# Tuning a minibinder against a haloacid dehalogenase-like hydrolase

Target, a hydrolase from Gammaproteobacteria: MLVIFDCDGVLVDSEPLAAAVFSAELARLGLSMSADACYREFHGHSLAYCFDWIERKFDCRLPDAFAAQLSVATDSTFSQQLQAVPGVKAVVEELERRHISYCVASNGGHKKIANSLAITGLARYFSRDKGNCFSVDDVATGKPAPDLFLYAAESMGVPPAFTTVVEDSAAGVRAATSAGMHLFVYDPMENFAAQPDLRKFARMQDLLALLLPRGC

Starting binder, 68 residues: MSLLKEMYEGLSEEEKEEIKEEFKKQPKLRKIAKKRLEKAKEYLKKVKDDEELKEPLESEYKIYEELK

Backbone model:
Amino acid sequence: MLVIFDCDGVLVDSEPLAAAVFSAELARLGLSMSADACYREFHGHSLAYCFDWIERKFDCRLPDAFAAQLSVATDSTFSQQLQAVPGVKAVVEELERRHISYCVASNGGHKKIANSLAITGLARYFSRDKGNCFSVDDVATGKPAPDLFLYAAESMGVPPAFTTVVEDSAAGVRAATSAGMHLFVYDPMENFAAQPDLRKFARMQDLLALLLPRGC
Amino acid sequence: MSLLKEMYEGLSEEEKEEIKEEFKKQPKLRKIAKKRLEKAKEYLKKVKDDEELKEPLESEYKIYEELK
């Protein structure tokens, strides 16, 4: 079997920090949007989607350099404050010990994923050299399309029916469902809308009991 | 029982047949799965007396043999 982890909000606790940086950089342009609003509107979406939304919302055009400025500010904040999601290291270590295949699959670029994993001390478990790190850069279409998860499962040699996705976003949920994979939603703040067939959990340490029902 | 074994045994015969047909259409997936199983067999020789590690690997091997 295979476990596919999302990166942001699942492996690394990046989403609140990213939303705060986004809010601050918009404020420098005179665009008032709170960190909470940035989190709600942009979480789980591509940067292109976010810029399109901002330009329509504020009836403006973002400067050509805005993406680069946002990237620099994000990198600076992440290098100082980014942490692994509590309990995720212990989960990954147990998967490794049990010889259970695992990987990361993210709408982020390979460089961003590698930096986030290095900062948080997760790079020893996930890398391109290990063959278990997958990015939107590897596929034509990112989440919510299934292509990234299907590519990861094919590359790891596991059919979708025996693959479990750990996600925190609506786009990731749609991608996993469309790929025909099992799914657990990490929802530590209990903000994700309940659905009849959607399994949520609030504490990363509880994931092992969900994955290994006899092994708890 | 491993999670993989529970997933597979919980499938209907129709669902198992659908997985077999889809697996046949994915030659790259089949090639990579075969390499993984060969590595797992080598690892099982080194882990003779650890049933906690042995059972999940044996279950995965049996299921992939059925999917051929």
């Amino acid at each position: 079997m295979l476990v596919i982890f999302d990166c942001d909000g699942v492996l690394v606790d990046s989403e609140p920090l990213a939303a705060a940086v986004f809010s601050a950089e918009l404020a420098r342009l005179g665009l008032s949007m709170s960190a909470d609003a940035c989190y709600r509107e942009f979480h789980g979406h591509s940067l292109a989607y976010c810029f399109d939304w901002i330009e329509r919302k504020f009836d403006c055009r973002l400067p050509d350099a805005f993406a680069a400025q946002l990237s620099v500010a994000t990198d600076s904040t992440f290098s100082q404050q980014l942490q692994a999601v509590p309990g995720v290291k212990a989960v990954v270590e147990e998967l490794e010990r049990r010889h259970i295949s695992y990987c990361v699959a993210s709408n982020g670029g390979h460089k961003k994923i590698a930096n986030s994993l290095a900062i948080t001390g997760l790079a020893r478990y996930f890398s391109r050299d290990k063959g278990n790190c997958f990015s939107v850069d590897d596929v034509a279409t990112g989440k919510p399309a299934p292509d990234l998860f299907l590519y990861a499962a094919e590359s790891m040699g596991v059919p979708p029916a025996f693959t479990t996705v750990v996600e925190d976003s609506a786009a990731g949920v749609r991608a996993a469902t469309s790929a025909g994979m099992h799914l657990f939603v990490y929802d530590p703040m209990e903000n994700f809308a309940a659905q009849p067939d959607l399994r949520k959990f609030a504490r990363m340490q509880d994931l092992l009991a969900l994955l290994l029902p006899r092994g708890c | 029982m491993s999670l993989l074994k529970e997933m597979y045994e919980g499938l209907s015969e129709e669902e198992k047949e659908e997985i077999k047909e889809e697996f046949k259409k994915q030659p790259k997936l089949r090639k990579i799965a075969k390499k993984r199983l060969e590595k797992a067999k080598e690892y099982l020789k080194k882990v003779k007396d650890d049933e906690e590690l042995k059972e999940p690997l044996e279950s995965e091997y049996k299921i992939y043999e059925e999917l051929k």

The site includes target R97, R98 and H99, the helix end and loop from E154 to F162, and M1, H182 and L211 to P213. All structures and outcomes here are computed, and none comes from an experiment.

Each trial is compared with the baseline, the best design so far. Initially this is the starting binder, which cannot be placed reliably on the target, so its contacts are unknown.

## Trial 1

E6G/E60D removes a glutamate side chain from binder helix 1 and shortens another in helix 4. The pair is predicted to be deleterious. Placement stays uncertain, and glycine may destabilize its helix.

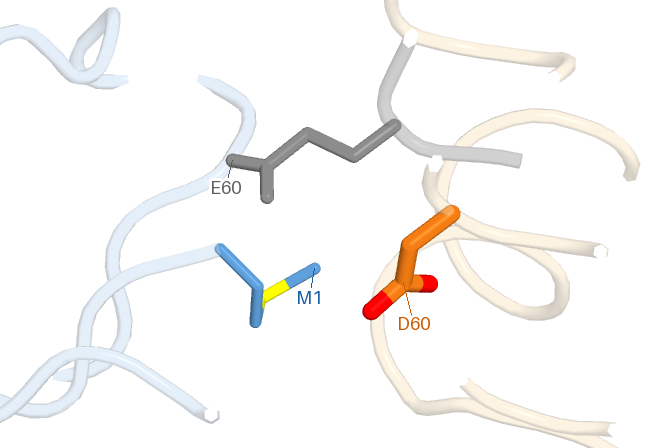
E60D near target M1, with the old side chain gray, the new one orange and the target blue. Dashes in these pictures mark polar contacts in a single prediction; the description keeps to bonds found in a majority of the models.

## Trial 2

Y8R/I19V/F23N makes two aromatic positions polar and trims an isoleucine. Predicted affinity decreases. No dependable pose emerges, though lost hydrophobic surface is a plausible cause.

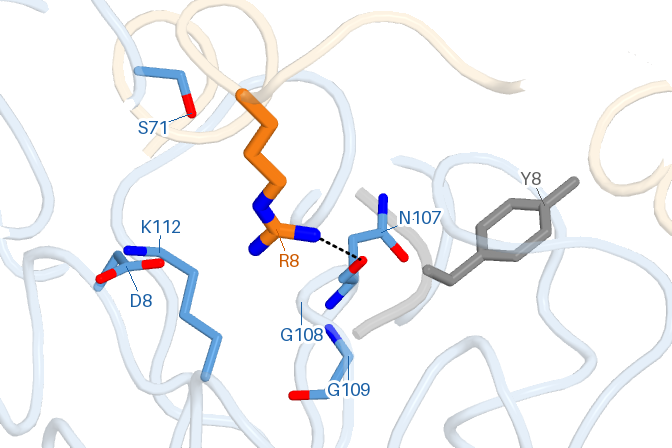
Y8R near target N107 and K112, with the old binder overlaid on the new pose.

## Trial 3

L3F/L29H/L53Y exchanges three leucines for ring-bearing residues. The calculation disfavors the set, and there are no trustworthy contacts to explain why.

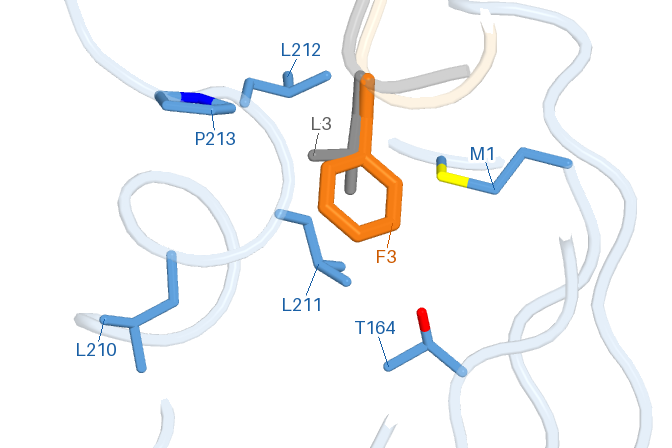
L3F near target M1, L211 and L212.

## Trial 4

L4F/E60M enlarges a helix 1 side chain and removes a charge from helix 4. The predicted effect is negative. The added hydrophobicity leaves the binding mode unresolved.

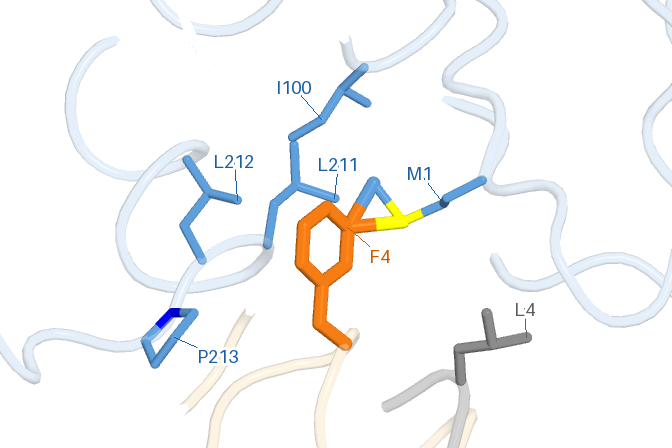
L4F near target M1 and L212, with the old binder overlaid on the new pose.

## Trial 5

L3E/R36M adds an acid to helix 1 and removes a positive charge from helix 3. This is predicted to be harmful, for reasons the uncertain structure cannot reveal.

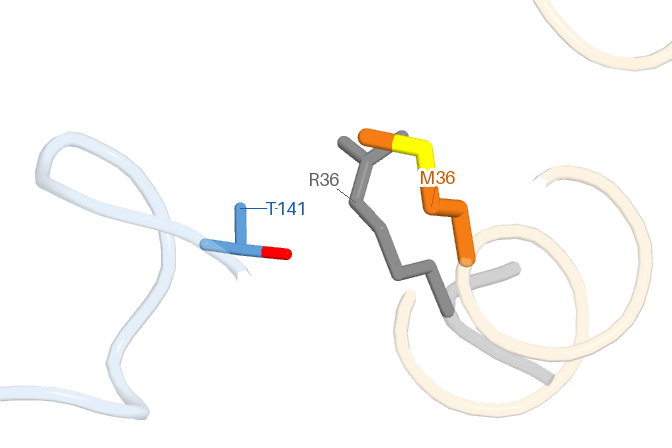
R36M near target T141, with the old binder overlaid on the new pose.

## Trial 6

M1D/R36T puts aspartate at the binder's N-terminus and threonine in helix 3. Predicted affinity decreases, again without a settled pose. Threonine's modest helix propensity may contribute.

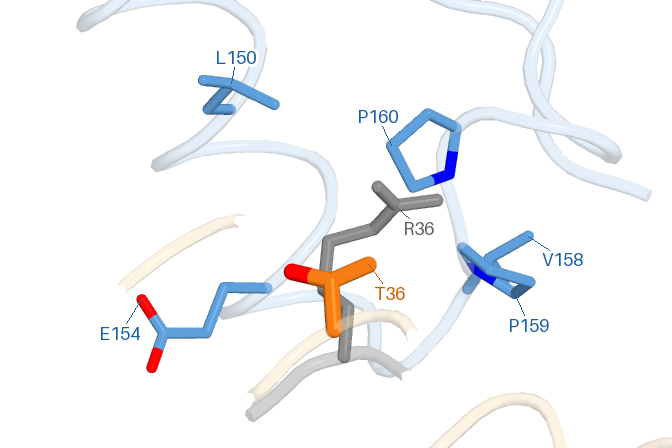
R36T near target E154 and P159, with the old binder overlaid on the new pose.

## Trial 7

L3V/I32Q shortens one hydrophobic side chain and makes another polar. Predicted affinity increases greatly, and this variant becomes the baseline.

A defined interface appears: binder V3 rests against target M1 and L212, and binder Q32 against target S155. Valine may fit the nonpolar patch better, while glutamine may suit the polar helix end. Their contributions cannot be separated.

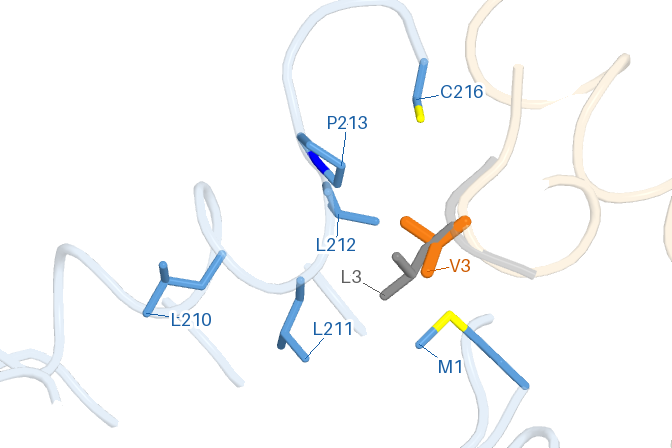
L3V near target M1, L212 and P213.

## Trial 8

K28N/Q32F changes two neighbors of target S155. Binder K28 hydrogen-bonds to it and also touches target E154, while Q32 lies against the serine.

The calculation strongly disfavors the pair, and the binder loses its defined placement. Asparagine may be too short to replace lysine, and phenylalanine may crowd this polar surface.

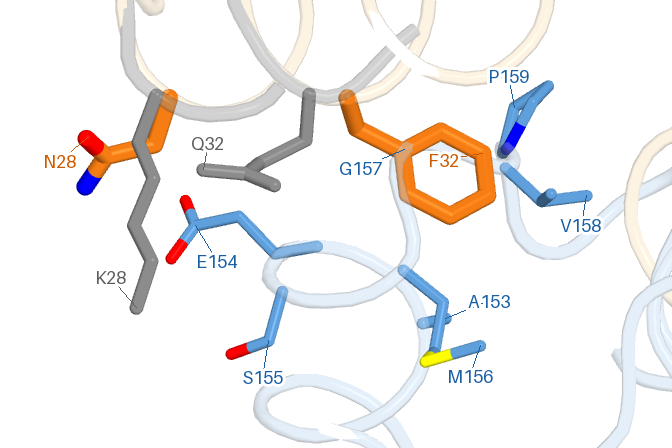
K28N/Q32F near target E154 and S155, with the variant overlaid on the earlier pose.

## Trial 9

In L4Y/A40L, the outgoing L4 contacts target F162, and A40 grazes target H99. The predicted effect is negative.

Binder Y4 instead meets target M1, L212 and P213, with a backbone-to-backbone hydrogen bond to L211, while binder L40 has no lasting contact. Binder V3 shifts to target H182 and F184, suggesting that helix 1 is displaced from a better position.

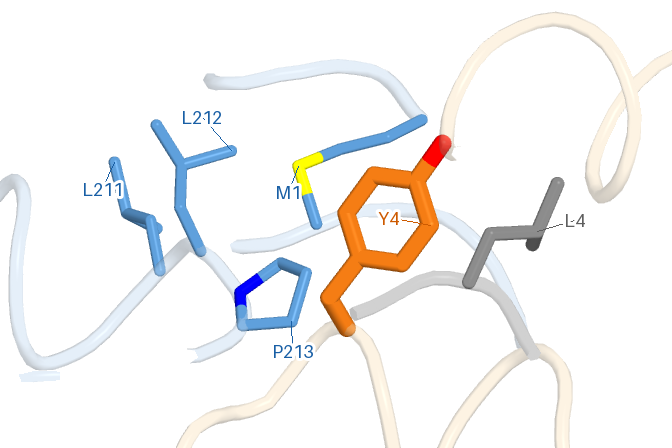
L4Y near target M1 and L211 to P213, with the old binder overlaid on the new pose.

## Trial 10

E52F/L57R/E60D alters helix 4. Binder E52 forms salt bridges with target R97 and R98, L57 leans on target H99, and E60 hydrogen-bonds to the backbone of target M1.

The set is predicted to be highly deleterious, and no reliable pose remains. Removing an acid and adding a positive charge near the target's arginines probably trades attraction for repulsion.

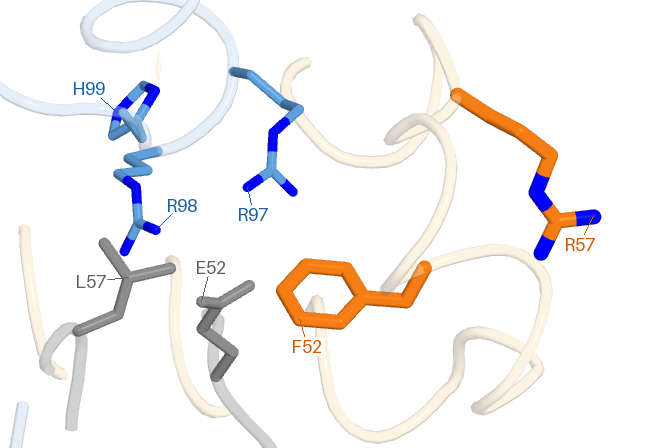
E52F/L57R near target R97 to H99, with the variant overlaid on the earlier pose.

## Trial 11

Q32N/K68L shortens the amide touching target S155 and replaces a terminal lysine with no stable target contact. The pair is predicted to be beneficial and joins the baseline.

Binder N32 hydrogen-bonds to the backbone of target E154 and S155, while L68 stays unengaged. Binder R36 gains hydrogen bonds to target S101 and M156, and I19 reaches target F162, although binder Y43 and E60 lose bonds to the target backbone. The shorter amide plausibly fits the helix end better, but it is not tested alone.

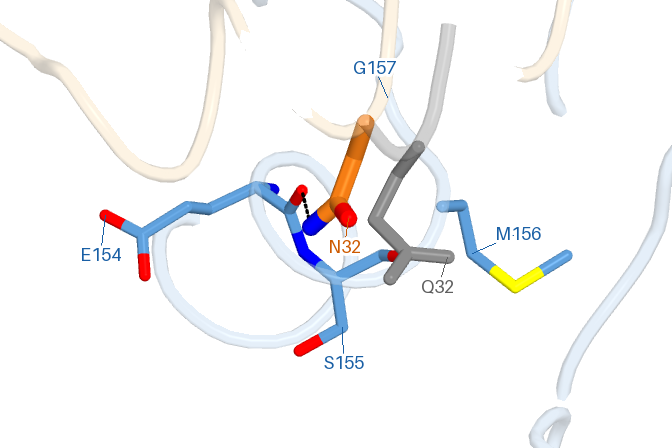
Q32N near target E154 to G157.

## Trial 12

In M7Q/R36H/E60D, binder M7 starts against target F162 and H182. Binder R36 hydrogen-bonds to target S101 and M156 and lies over G157 and V158, while binder E60 has no steady partner.

Predicted affinity decreases. Q7 keeps the same neighbors, but H36 only skims target S101 and M156. Lost hydrogen bonds or a polar amide against target F162 could be responsible.

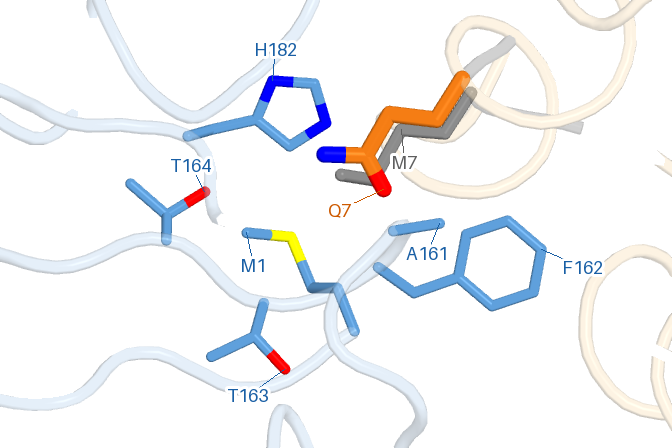
M7Q near target F162 and H182.

## Trial 13

N32F/A33R replaces the asparagine bonded to the backbone of target E154 and S155, and the alanine against target G157. The predicted effect is strongly negative, and placement becomes uncertain. Phenylalanine cannot supply the amide's hydrogen bonds, and both new side chains may be too large here.

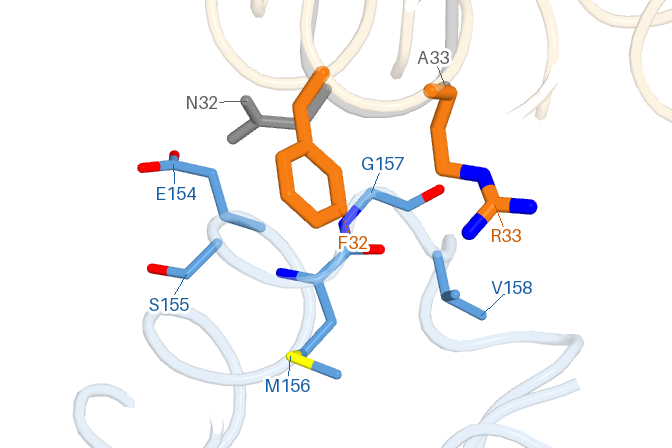
N32F/A33R near target E154 to V158, with the variant overlaid on the earlier pose.

## Trial 14

Y8V/K28Q changes residues touching target F162 and E154, respectively. The calculation disfavors it.

Binder Q28 still meets target E154, but V8 leaves the interface, and binder L4 also loses target F162. Thinner coverage of that ring, or the missing positive charge, may account for the result.

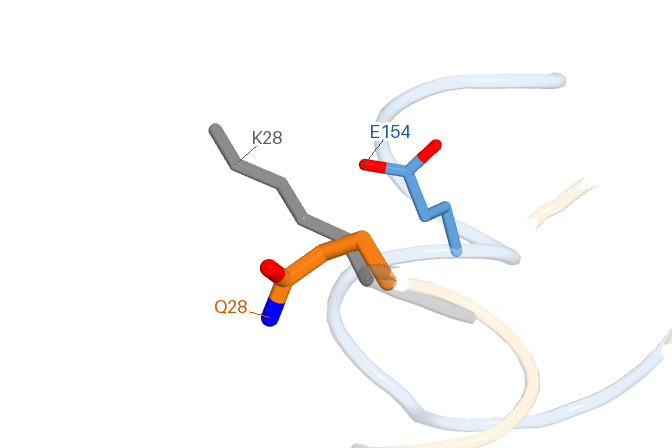
K28Q beside target E154.

## Trial 15

L4V/I19S shrinks two residues that contact target F162, with I19 also touching target P159 and A161. The pair is predicted to be harmful.

Binder V4 retains target F162 and adds target M1, but S19 makes no stable contact, and binder L11 loses F162. A less complete hydrophobic cluster is the likely cost.

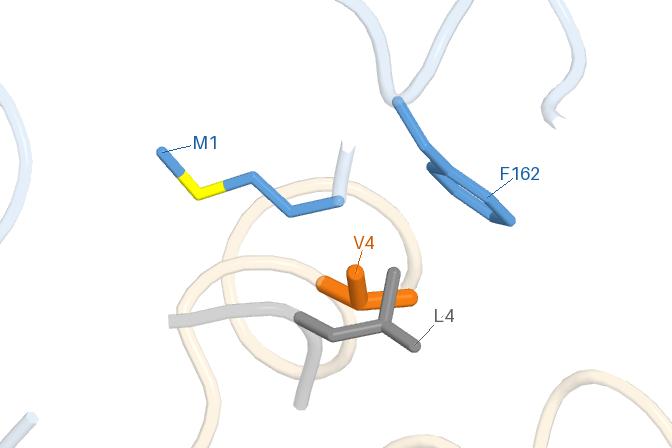
L4V near target M1 and F162.

## Trial 16

In V3A/Y64R, binder V3 begins among target M1, L212 and C216. Binder Y64 rests on target P159 and hydrogen-bonds to the G157 backbone.

Predicted affinity decreases. A3 keeps only target M1, and R64 has no persistent contact, so reduced packing at either position could matter.

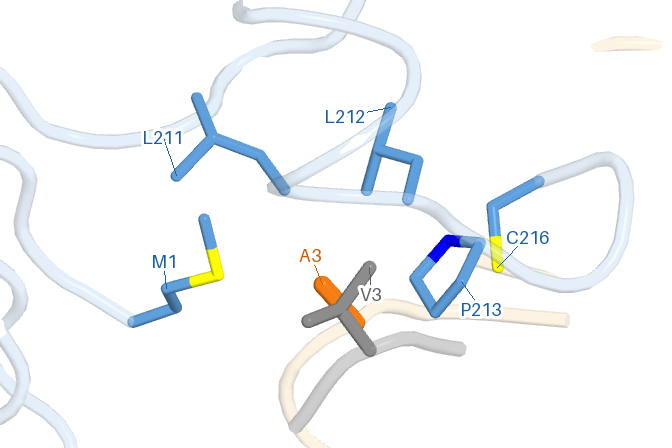
V3A near target M1, L212 and C216.

## Trial 17

E22Y/R36M/Y61I spans three helices. Binder E22 brushes target P159 and P160, R36 hydrogen-bonds to target S101 and M156, and Y61 has no stable target partner.

The set is predicted to be helpful and becomes the baseline. Y22 sits against target P160, M36 makes only glancing contacts, and I61 stays unengaged. Binder L29 gains target P159 as I19 loses it. Aromatic packing on proline may help offset the arginine's lost bonds, though no substitution is isolated.

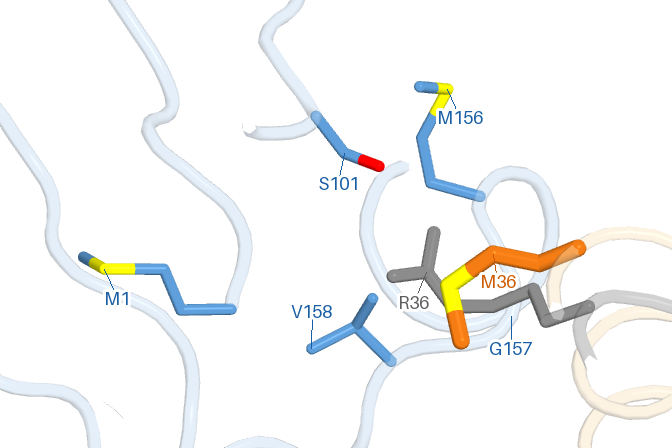
R36M near target S101 and M156 to V158.

## What this target wants from a binder

The best design carries L3V/E22Y/I32N/R36M/Y61I/K68L. Its predicted affinity is far above the start's, and its interface is modelled with confidence.

Final sequence: MSVLKEMYEGLSEEEKEEIKEYFKKQPKLRKNAKKMLEKAKEYLKKVKDDEELKEPLESEIKIYEELL

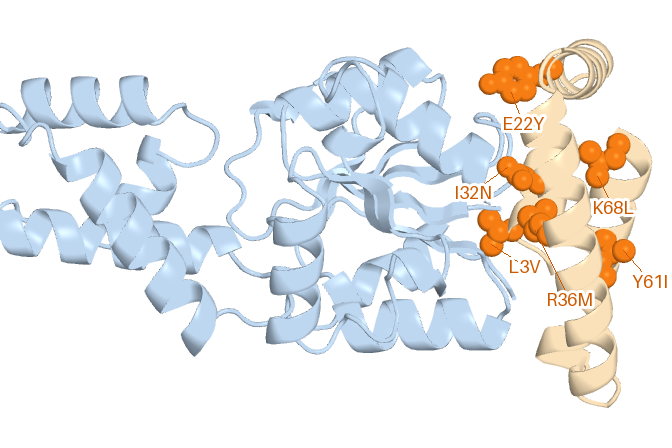
The final complex, with the target pale blue, the binder pale orange and side chains that differ from the start as orange spheres.

The predictions favor hydrophobic cover for target F162, supplied by binder L4, M7, Y8, I19 and L67, and a compact valine at binder position 3 against target M1 and L212. Target P159 and P160 suit aromatic or aliphatic partners, here binder Y22, F23, L29 and Y64.

At the target's helix end, the calculations prefer a small amide at binder position 32, flanked by K28, which pairs with target E154, and a small A33 against target G157. They also favor keeping acidic E52 beside target R97 and R98, and nonpolar L57 on target H99.

The predictions argue against bulk at binder positions 32 and 33, positive charge near the target's arginines, and thinning the hydrophobic contacts. Binder position 36 is less clear, since R36M appears in both a favored and a disfavored set. Because every trial combines substitutions, each single-position preference remains an inference.